A tyrosine on one of the target's helices is the landmark of this binding site, which also takes in a short strand, neighboring loops and a helical face rich in aliphatic side chains. The target is an M20/M25/M40 family metallo-hydrolase from an unclassified Vulcanisaeta, possibly just one domain of it, and the binder is a 93-residue minibinder. Every structure and every change in binding described here is computed rather than measured.

Target sequence: MIEIAEKGILWVKVTVYGKQSHASLPELGLNAYRLGSELTLEIDRKLHEVFNYEDPLFIPPRSTFEPTKVEPNVGNVNTIPGKHVFYIDCRILPKYSIDEVLRVIKDTANNYCNVHGCRVDVEIVSREDSVQPTSADSEIVRRLAKAIRIVKGLEPKLLGIGGGTYARYLRARGIPVAVWMTSKETAHAPDEHVFLSDIISDIKTVVASLLT

Starting binder sequence: GREVRLVIRVGHVHPTLEIDEDMSDEEILEALKDALSEAAEPVSDGLRITEDDDLLADDDNKRIVVRLLIAQDKDGDFLIMLQIVVYPKERSR

Backbone model:
């Protein structure tokens, strides 16, 4: 398989502020855990509603939005927490900008807290903007495809991924990059040996193909 | 002959090798082993090279992913990057 495209990556931290109180007297507080949990699902729903384009080049073919990490809030069961913190992992198709996704997250969070009387902060933990994919018709893709046909005796498939490789940094500088993703990346055997002789054979096949 | 630059990336260390079409397998192997040993030394990165020239994760709960990146720079010269990444093994769902 030849990787020619990567999704943008955005990790956000969402902090919901309520008001701490004793759990037996809930009207004296504002439960940040309840509010934060509801907001998590509201953001999740809204992101999937707005950013639903599918690009069959990618695996999976859509942007992904997953609530993942939650921080601890209080040390005692009898305490309504005044603060709740959760995180969202976003893998964003190149069709969308990270700024569009951030805007929806922030607007949803602010509108929710305006209605419910909470305060919310949205922070970027990590941001890697998507870059222009390498063209399927580029010389580097043609040459790599030829090399793979020689080595493997099959027609390689072109794809995009939600993770990152070093290719994104070269593509950001306008350099076309093709990535050879071997079947070994779908690990399924215990002791997955990588023979240096196989790596050398693949390198030499590619070098010969590039210089013809 | 014409030269192709090979960059090896393991973690944040990436030594560069100059290779060409006339290098023997043994010359490339020795250069690759030297570069991998140098790259792994300061960081470890969870890799080891066996006596049989196998590359393994240093822990049964890890796996190795190897990628070849092929790029053409603005001058028309080719760059090959050998990227080696160590991941935790995924649990079956």
């Amino acid at each position: 398989m030849i990787e020619i495209a990567e999704k943008g990556i955005l990790w956000v931290k969402v902090t919901v502020y309520g008001k701490q109180s004793h759990a037996s007297l809930p009207e004296l507080g504002l439960n940040a855990y309840r509010l934060g949990s509801e907001l998590t699902l509201e953001i999740d729903r809204k992101l999937h509603e707005v950013f639903n384009y599918e690009d069959p080049l990618f695996i999976p073919p859509r942007s992904t939005f997953e609530p993942t990490k939650v921080e601890p809030n209080v040390g005692n069961v009898n305490t309504i927490p005044g603060k709740h913190v959760f995180y969202i992992d976003c893998r964003i198709l190149p069709k969308y900008s990270i700024d569009e996704v951030l805007r929806v997250i922030k607007d949803t969070a602010n509108n929710y807290c305006n209605v419910h009387g909470c305060r919310v902060d949205v922070e970027i933990v990590s941001r890697e903007d998507s870059v222009q994919p390498t063209s399927a018709d580029s010389e580097i893709v043609r040459r790599l495809a030829k090399a793979i046909r020689i080595v493997k005796g099959l027609e390689p498939k072109l794809l995009g991924i939600g993770g990152g490789t070093y290719a994104r940094y070269l593509r950001a500088r306008g350099i076309p990059v093709a990535v050879w993703m071997t079947s070994k990346e779908t690990a399924h055997a215990p002791d997955e040996h990588v023979f240096l002789s196989d790596i050398i054979s693949d390198i030499k096949t590619v070098v010969a193909s590039l210089l013809t | 002959g014409r030269e192709v630059r090979l960059v090896i990336r393991v973690g944040h260390v990436h030594p560069t090798l100059e290779i060409d079409e006339d290098m023997s397998d043994e010359e490339i192997l020795e250069a690759l082993k030297d570069a991998l040993s140098e790259a792994a030394e300061p960081v470890s990165d969870g890799l080891r090279i066996t006596e049989d020239d196998d590359l393994l994760a240093d822990d049964d709960n890890k796996r190795i992913v190897v990628r070849l990146l092929i790029a053409q720079d603005k001058d028309g010269d080719f760059l090959i990057m050998l990227q080696i990444v160590v991941y935790p093994k995924e649990r079956s769902r």

The tyrosine is the target's Y166. In the starting model, the binder's fourth and fifth strands make backbone hydrogen bonds to the target, while its first helix rests against the target's L196, I200 and K204. Each variant is built on the baseline, meaning the best design so far, and is compared with it. All mutations are in the binder.

We begin with L32→N, D54→N and L55→F. In the baseline, helix residue L32 lies against the target's I200. On the fourth strand, D54 hydrogen-bonds to the target's H193 and touches F195, while L55 pairs its backbone with the target's V194 and contacts V194 and L196. When these mutations are combined, predicted binding gets far worse, and the baseline stays. The variant has no reliable pose from which to read contacts. A polar group in place of a leucine, a lost charge or a bulky ring beside the paired backbone could each be responsible.

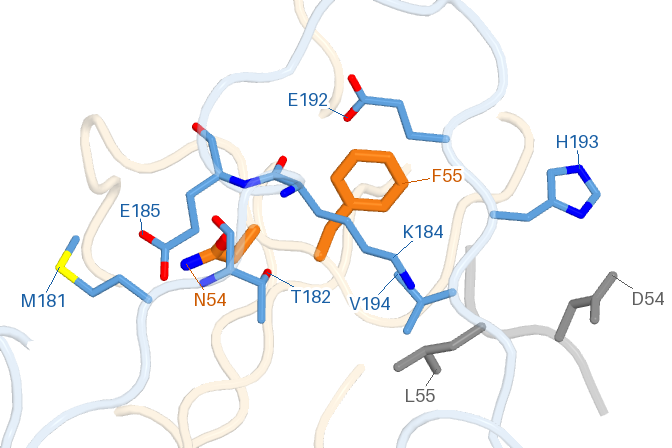
D54→N and L55→F near the target's E192, H193 and V194, with the variant laid onto the earlier pose; old side chains are gray, new ones orange and target residues blue. These views use one predicted model apiece and draw its polar contacts as dashes; the text follows the consensus of the predictions, so the two can differ.

The next variant carries L68→E, Q72→Y and I80→A. L68, on the fifth strand, makes a backbone hydrogen bond with the target's W180 and nestles against W180, D202 and I203. Q72 only grazes the target near I140 and P176, and I80, on the sixth strand, contacts the target's V206 and L210. In this variant, predicted recognition of the target is far poorer than in the baseline, so it is dropped. No dependable pose emerges. Burying a glutamate beside the target's D202 is a plausible cost, as is the cavity left by alanine, but the mutations cannot be separated.

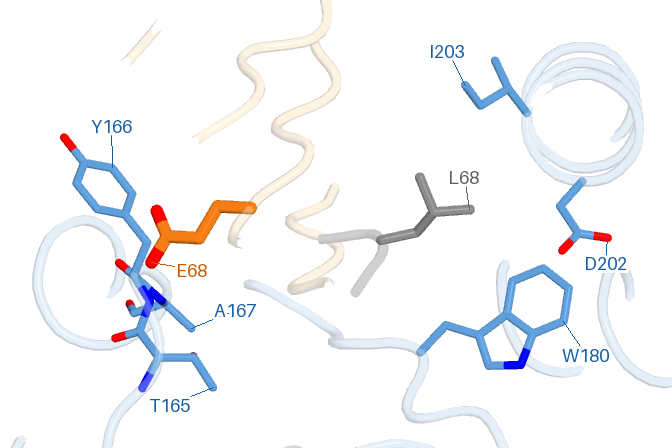
L68→E near the target's W180, D202 and I203, with the variant laid onto the earlier pose.

Here R9→M, L69→F and I70→P are examined. R9, on the first strand, leans on the target's Y166, and L69 fits among the target's Y166, A167, V177 and V179. I70 contacts the target's I140, L144, V206 and L210 and forms a backbone hydrogen bond with A178. Modelled binding is greatly diminished, and the baseline is kept. The model cannot place this variant with confidence. Phenylalanine may crowd the space that leucine fills, though the result singles out none of the mutations.

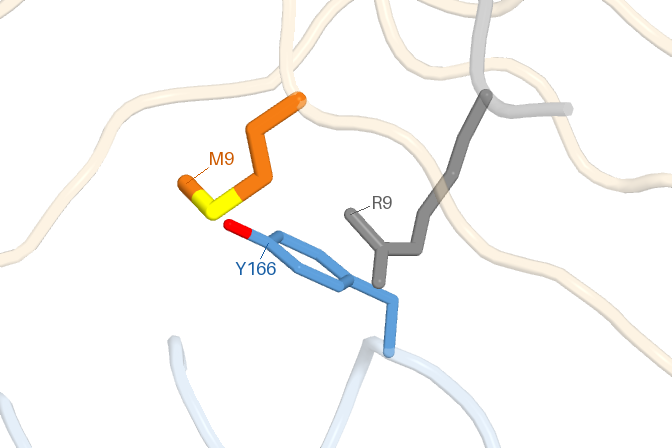
R9→M beside the target's Y166, with the variant laid onto the earlier pose.

Now consider R67→F. This fifth-strand arginine lies along the target's T165 and V179 and forms a salt bridge with E185. With phenylalanine there, predicted binding stays about where it was, and arginine is retained. The ring keeps the contacts with T165 and V179 and adds the target's M181, while the salt bridge disappears and the binder's V66 loses the target's I199. New nonpolar contact seems roughly to repay what is lost.

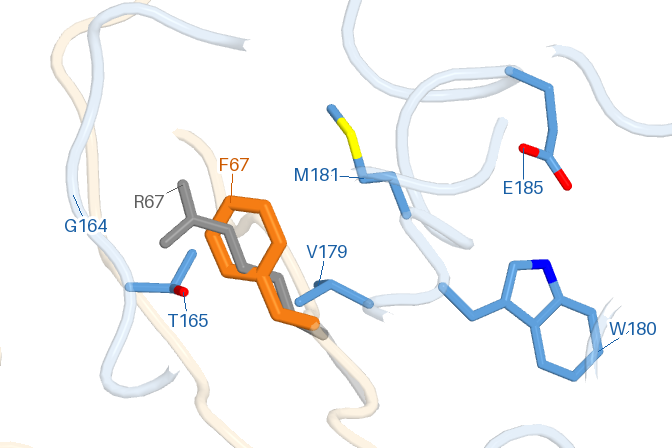
R67→F among the target's T165, V179, M181 and E185.

E21→L changes a loop residue that rests against the target's L211. In this variant, computed recognition is improved over the baseline, and L21 is carried forward. The leucine touches the target's V207 and A208 as well as L211, and the binder's I19 also comes into contact with V207. This patch of helix is nonpolar and offers a carboxylate no partner, so leucine probably helps by covering it without the cost of stripping water from a charge.

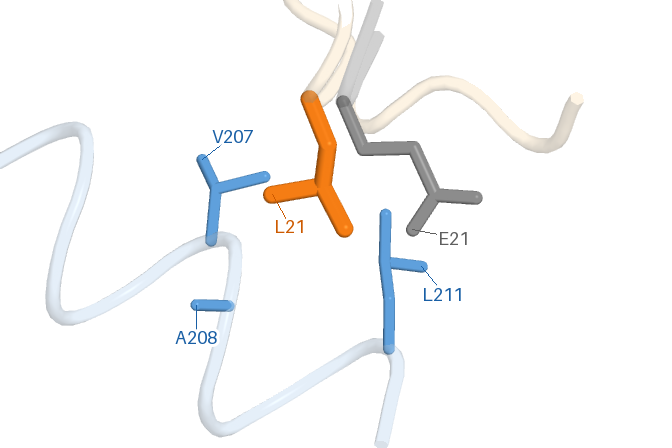
E21→L against the target's V207, A208 and L211.

We turn to D53→N on the fourth strand, where the aspartate touches the target's L196 and shares a backbone hydrogen bond with it. Binding is predicted to be diminished by this mutation, so the baseline stands. Asparagine makes the same contacts, which leaves the loss unexplained.

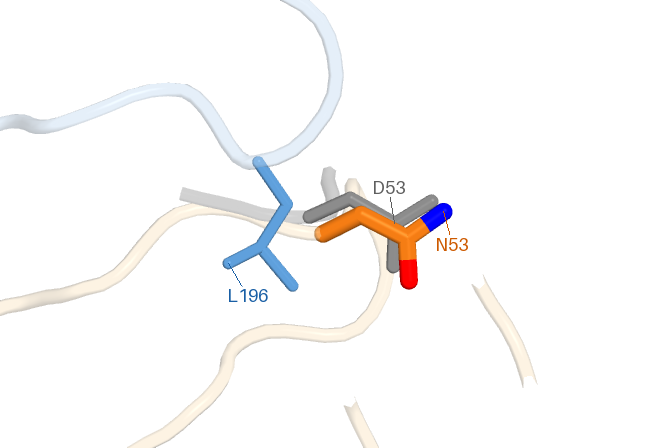
D53→N beside the target's L196.

The following variant combines D53→N, I70→P and Q83→E. D53 pairs with the target's L196, I70 sits in the pocket formed by the target's I140, L144, V206 and L210, and Q83, on the sixth strand, just brushes the target's T165 and Y166. With these mutations together, predicted binding gets better, and all are carried into the new baseline.

N53 keeps its backbone bond but no longer packs against L196. P70 gives up L210 yet retains the rest of the pocket and the backbone bond to the target's A178; proline has no amide hydrogen, so it must take part through its carbonyl. E83 now lies against Y166 and hydrogen-bonds to its backbone. Elsewhere, the binder's V4, L6 and R63 gain contact with the target's L210, I203 and P190, respectively. The new bond from E83 is an attractive explanation, but no variant isolates it. Notice that D53→N was unfavorable alone and I70→P appeared in a much poorer variant: a mutation has to be judged together with its companions.

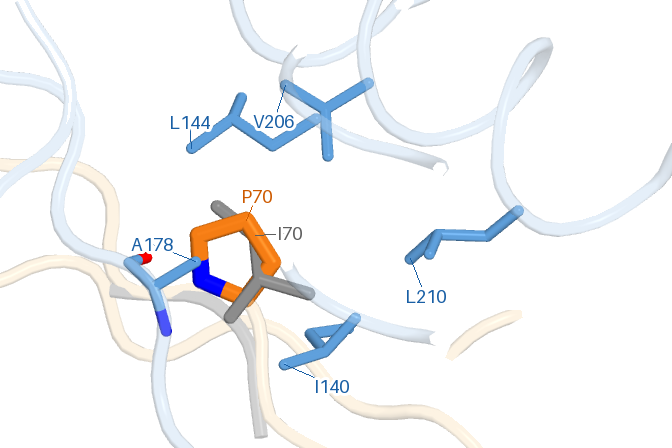
I70→P among the target's I140, L144, A178, V206 and L210.

L79→F enlarges a sixth-strand residue that has only a glancing contact with the target's L210. In this variant, predicted recognition is about equal to that of the baseline, and leucine stays. The ring reaches the target's L170 and I175, and the binder's M81 also meets L170, but the binder's I64 loses a backbone hydrogen bond to the target's D191. The gain on one side may be offset by the loss on the other.

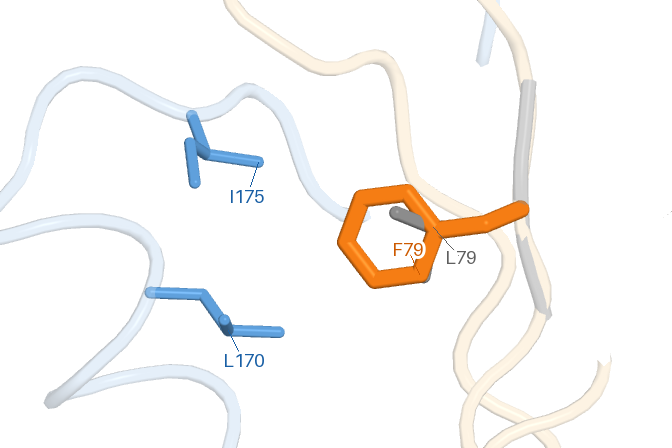
L79→F near the target's L170 and I175.

Here we examine L32→K, E83→Y and S92→E. L32 now only skims the target's I200, E83 holds the backbone of the target's Y166, and loop residue S92 lightly touches the target's H188. Computed binding is sharply diminished, and the variant is discarded. It has no trustworthy pose. Tyrosine may be unable to reproduce the glutamate's bond, and lysine may disturb the way the binder's helix packs, but neither idea is tested alone.

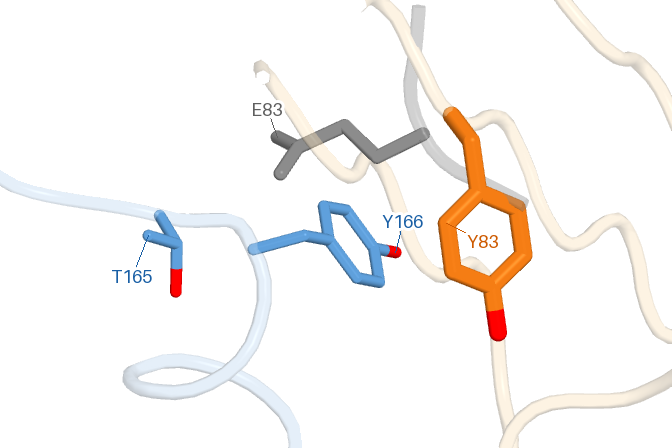
E83→Y near the target's T165 and Y166, with the variant laid onto the earlier pose.

Next come E3→S, V66→P and Q72→V. Loop residue E3 grazes the target's L211. On the fifth strand, V66 contacts the target's V194 and I199, and Q72 now makes a backbone hydrogen bond with the target's P176. For this combination, predicted binding gets worse, and the baseline is unchanged.

S3 and P66 keep their predecessors' contacts, but V72 loses the bond to P176. The binder's I80 gains the target's V207, while L6, R63 and I64 lose their links to the target's I203, P190 and D191. Backbone bonds thus vanish toward both ends of the fifth strand, which suggests that the strand sits less well.

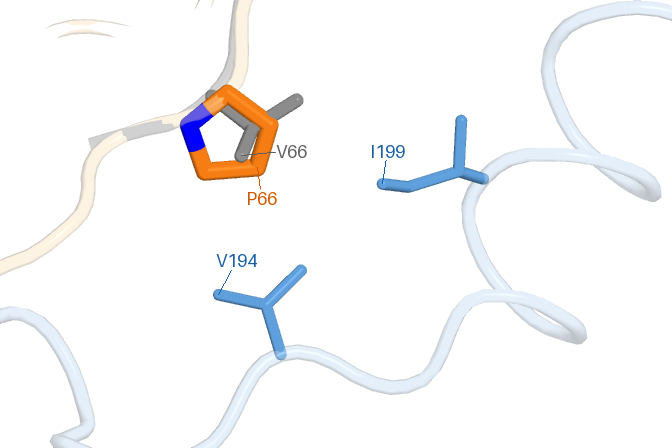
V66→P beside the target's V194 and I199.

I64→V shortens a fifth-strand residue that touches the target's V194 and bonds through its backbone to D191. In this variant, modelled recognition roughly matches the baseline, so isoleucine remains. Valine keeps V194 but loses the D191 bond. The binder's L6 and R63 also lose the target's I203 and P190, while D25 gains the target's I200. These lost contacts appear to be dispensable, which cautions against reading too much into them in other variants.

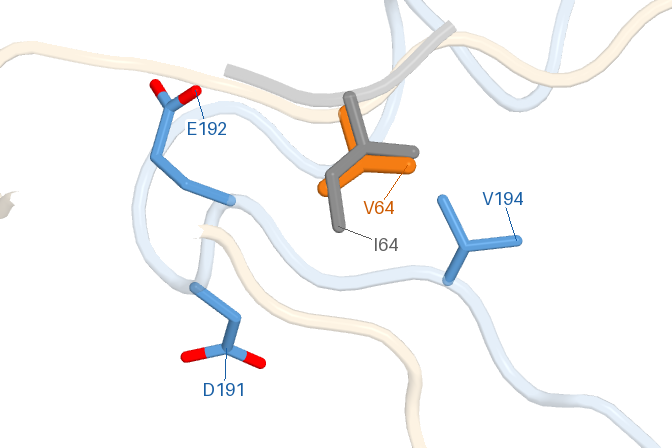
I64→V near the target's D191, E192 and V194.

R93→H alters the binder's C-terminal residue, which has no lasting contact with the target. Predicted binding is essentially unaffected, and the mutation is not kept. Histidine finds no stable partner either, although the binder's I80 picks up the target's V207. The terminus probably contributes little.

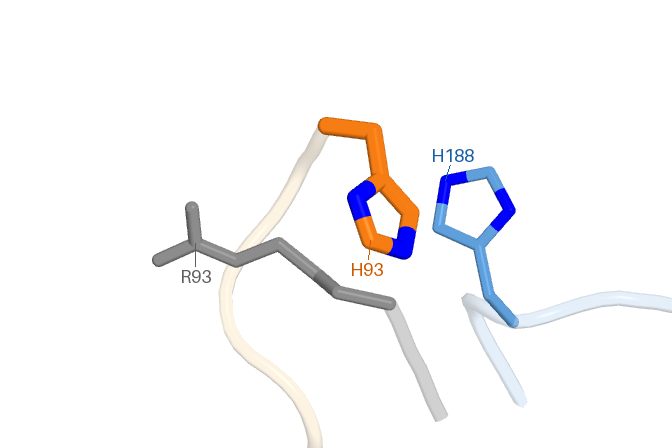
R93→H and the target's H188, with the old binder laid onto the new pose.

Now take D54→Q, F78→Y and L79→F. D54 hydrogen-bonds to the target's H193 and touches H193 and F195. F78, on the sixth strand, lies against the target's E139, I140, R143 and L210, which L79 barely reaches. With these mutations, computed binding stays close to where it was, and the baseline holds.

Q54 keeps its packing but loses the hydrogen bond. Y78 gains a hydrogen bond to R143 while leaving E139, and F79 meets the target's I175. Other contacts shift too: the binder's K33 and I49 replace L55 against the target's L196, and K89 loses a salt bridge with the target's E192. The exchanges seem to balance.

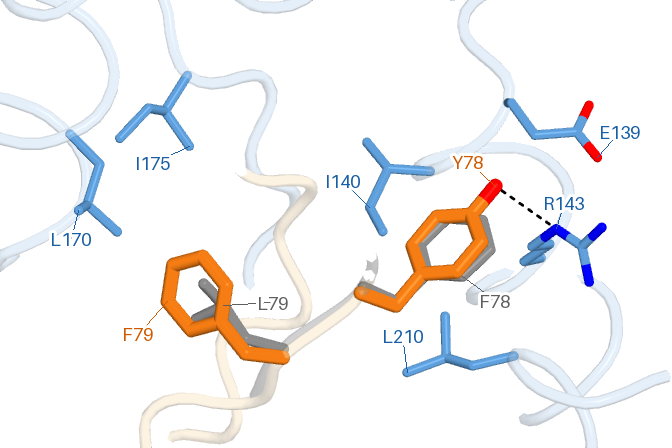
F78→Y and L79→F among the target's E139, I140, R143, L170, I175 and L210.

Another variant brings together L32→R, L69→I and E83→Q. L32 sits at the fringe of the target's I200, L69 fills the space between the target's Y166, A167, V177 and V179, and E83 bonds to the backbone of Y166. Predicted recognition is far poorer than in the baseline, and the variant is set aside. No convincing pose is found.

Glutamine at 83 allowed a pose in earlier designs, so suspicion falls more on the other mutations. Isoleucine branches closer to the backbone than leucine and may fit position 69 badly. Every variant with a polar or charged residue at 32 has also lost its pose, hinting that L32 supports the binder's own fold, though it is never changed alone.

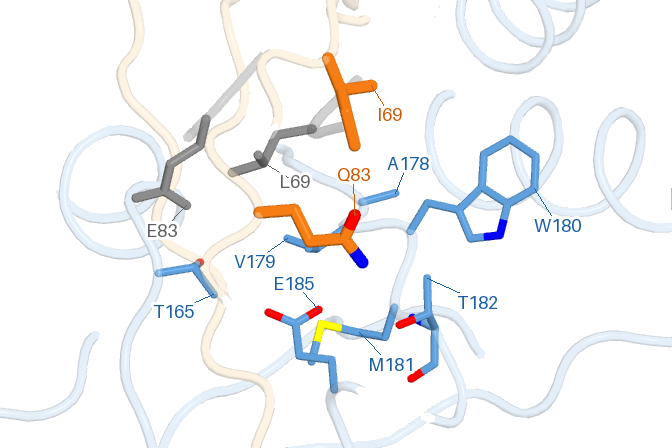
L69→I and E83→Q near the target's T165, A178, V179 and W180, with the variant laid onto the earlier pose.

Here A71→L is examined, at a fifth-strand position that touches the target's V177. Modelled binding is little affected, and alanine is retained. Leucine extends to the target's L170 and I175, and the binder's R93 meets the target's W11, but L6, I64 and V65 lose their links to the target's I203, D191 and E185. As with F79, reaching toward L170 and I175 brings no clear predicted benefit.

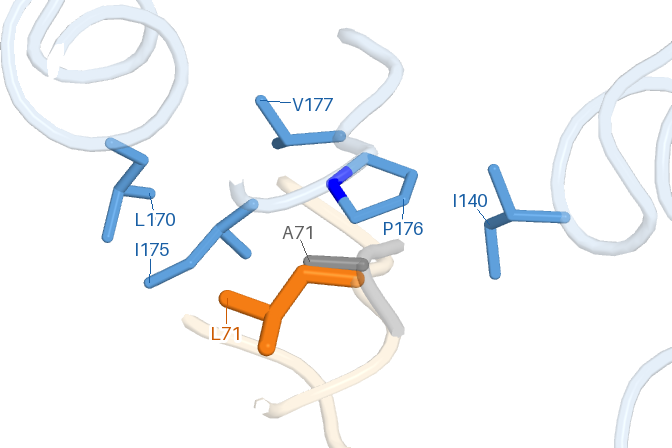
A71→L near the target's L170, I175 and V177.

The best design overall carries E21→L, D53→N, I70→P and Q83→E. It is predicted to bind far better than the starting design, and its interface is modelled with confidence.

Final binder sequence: GREVRLVIRVGHVHPTLEIDLDMSDEEILEALKDALSEAAEPVSDGLRITEDNDLLADDDNKRIVVRLLPAQDKDGDFLIMLEIVVYPKERSR

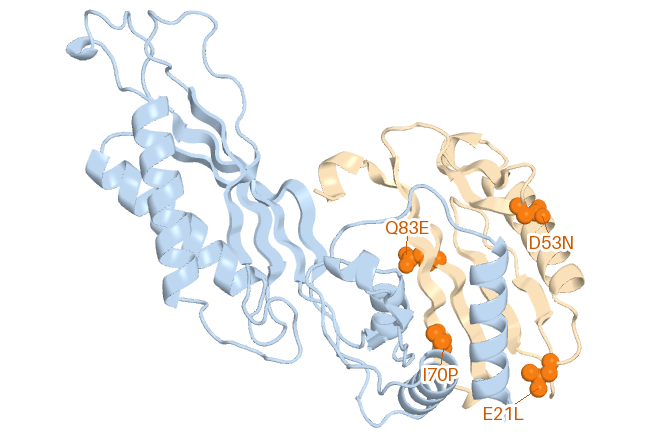
The final complex, with the target in pale blue, the binder in pale orange and the side chains that differ from the start as orange spheres.

For this target, the predictions favor a binder that pairs backbone with backbone: binder positions 53 and 55 with the target's L196 and V194, and 68, 70 and 72 with its W180, A178 and P176. Nonpolar side chains fill in around these bonds, with leucine at 68 and 69, proline or isoleucine at 70, an aromatic ring at 78 and isoleucine at 80. The clearest single predicted gain is leucine at 21, covering the target's V207, A208 and L211. At the target's Y166, the favored design has a glutamate at 83 bonding to the backbone, adopted together with N53 and P70. Position 67 accepts arginine or phenylalanine, while the changes tried at 64, 71, 79 and 93 make little predicted difference.

The predictions disfavor N53 on its own. They also disfavor combinations that put a polar or charged residue at 32, a glutamate at 68 with alanine at 80, a larger or differently branched residue at 69, or proline at 66 with valine at 72, although these warnings all come from variants with several mutations.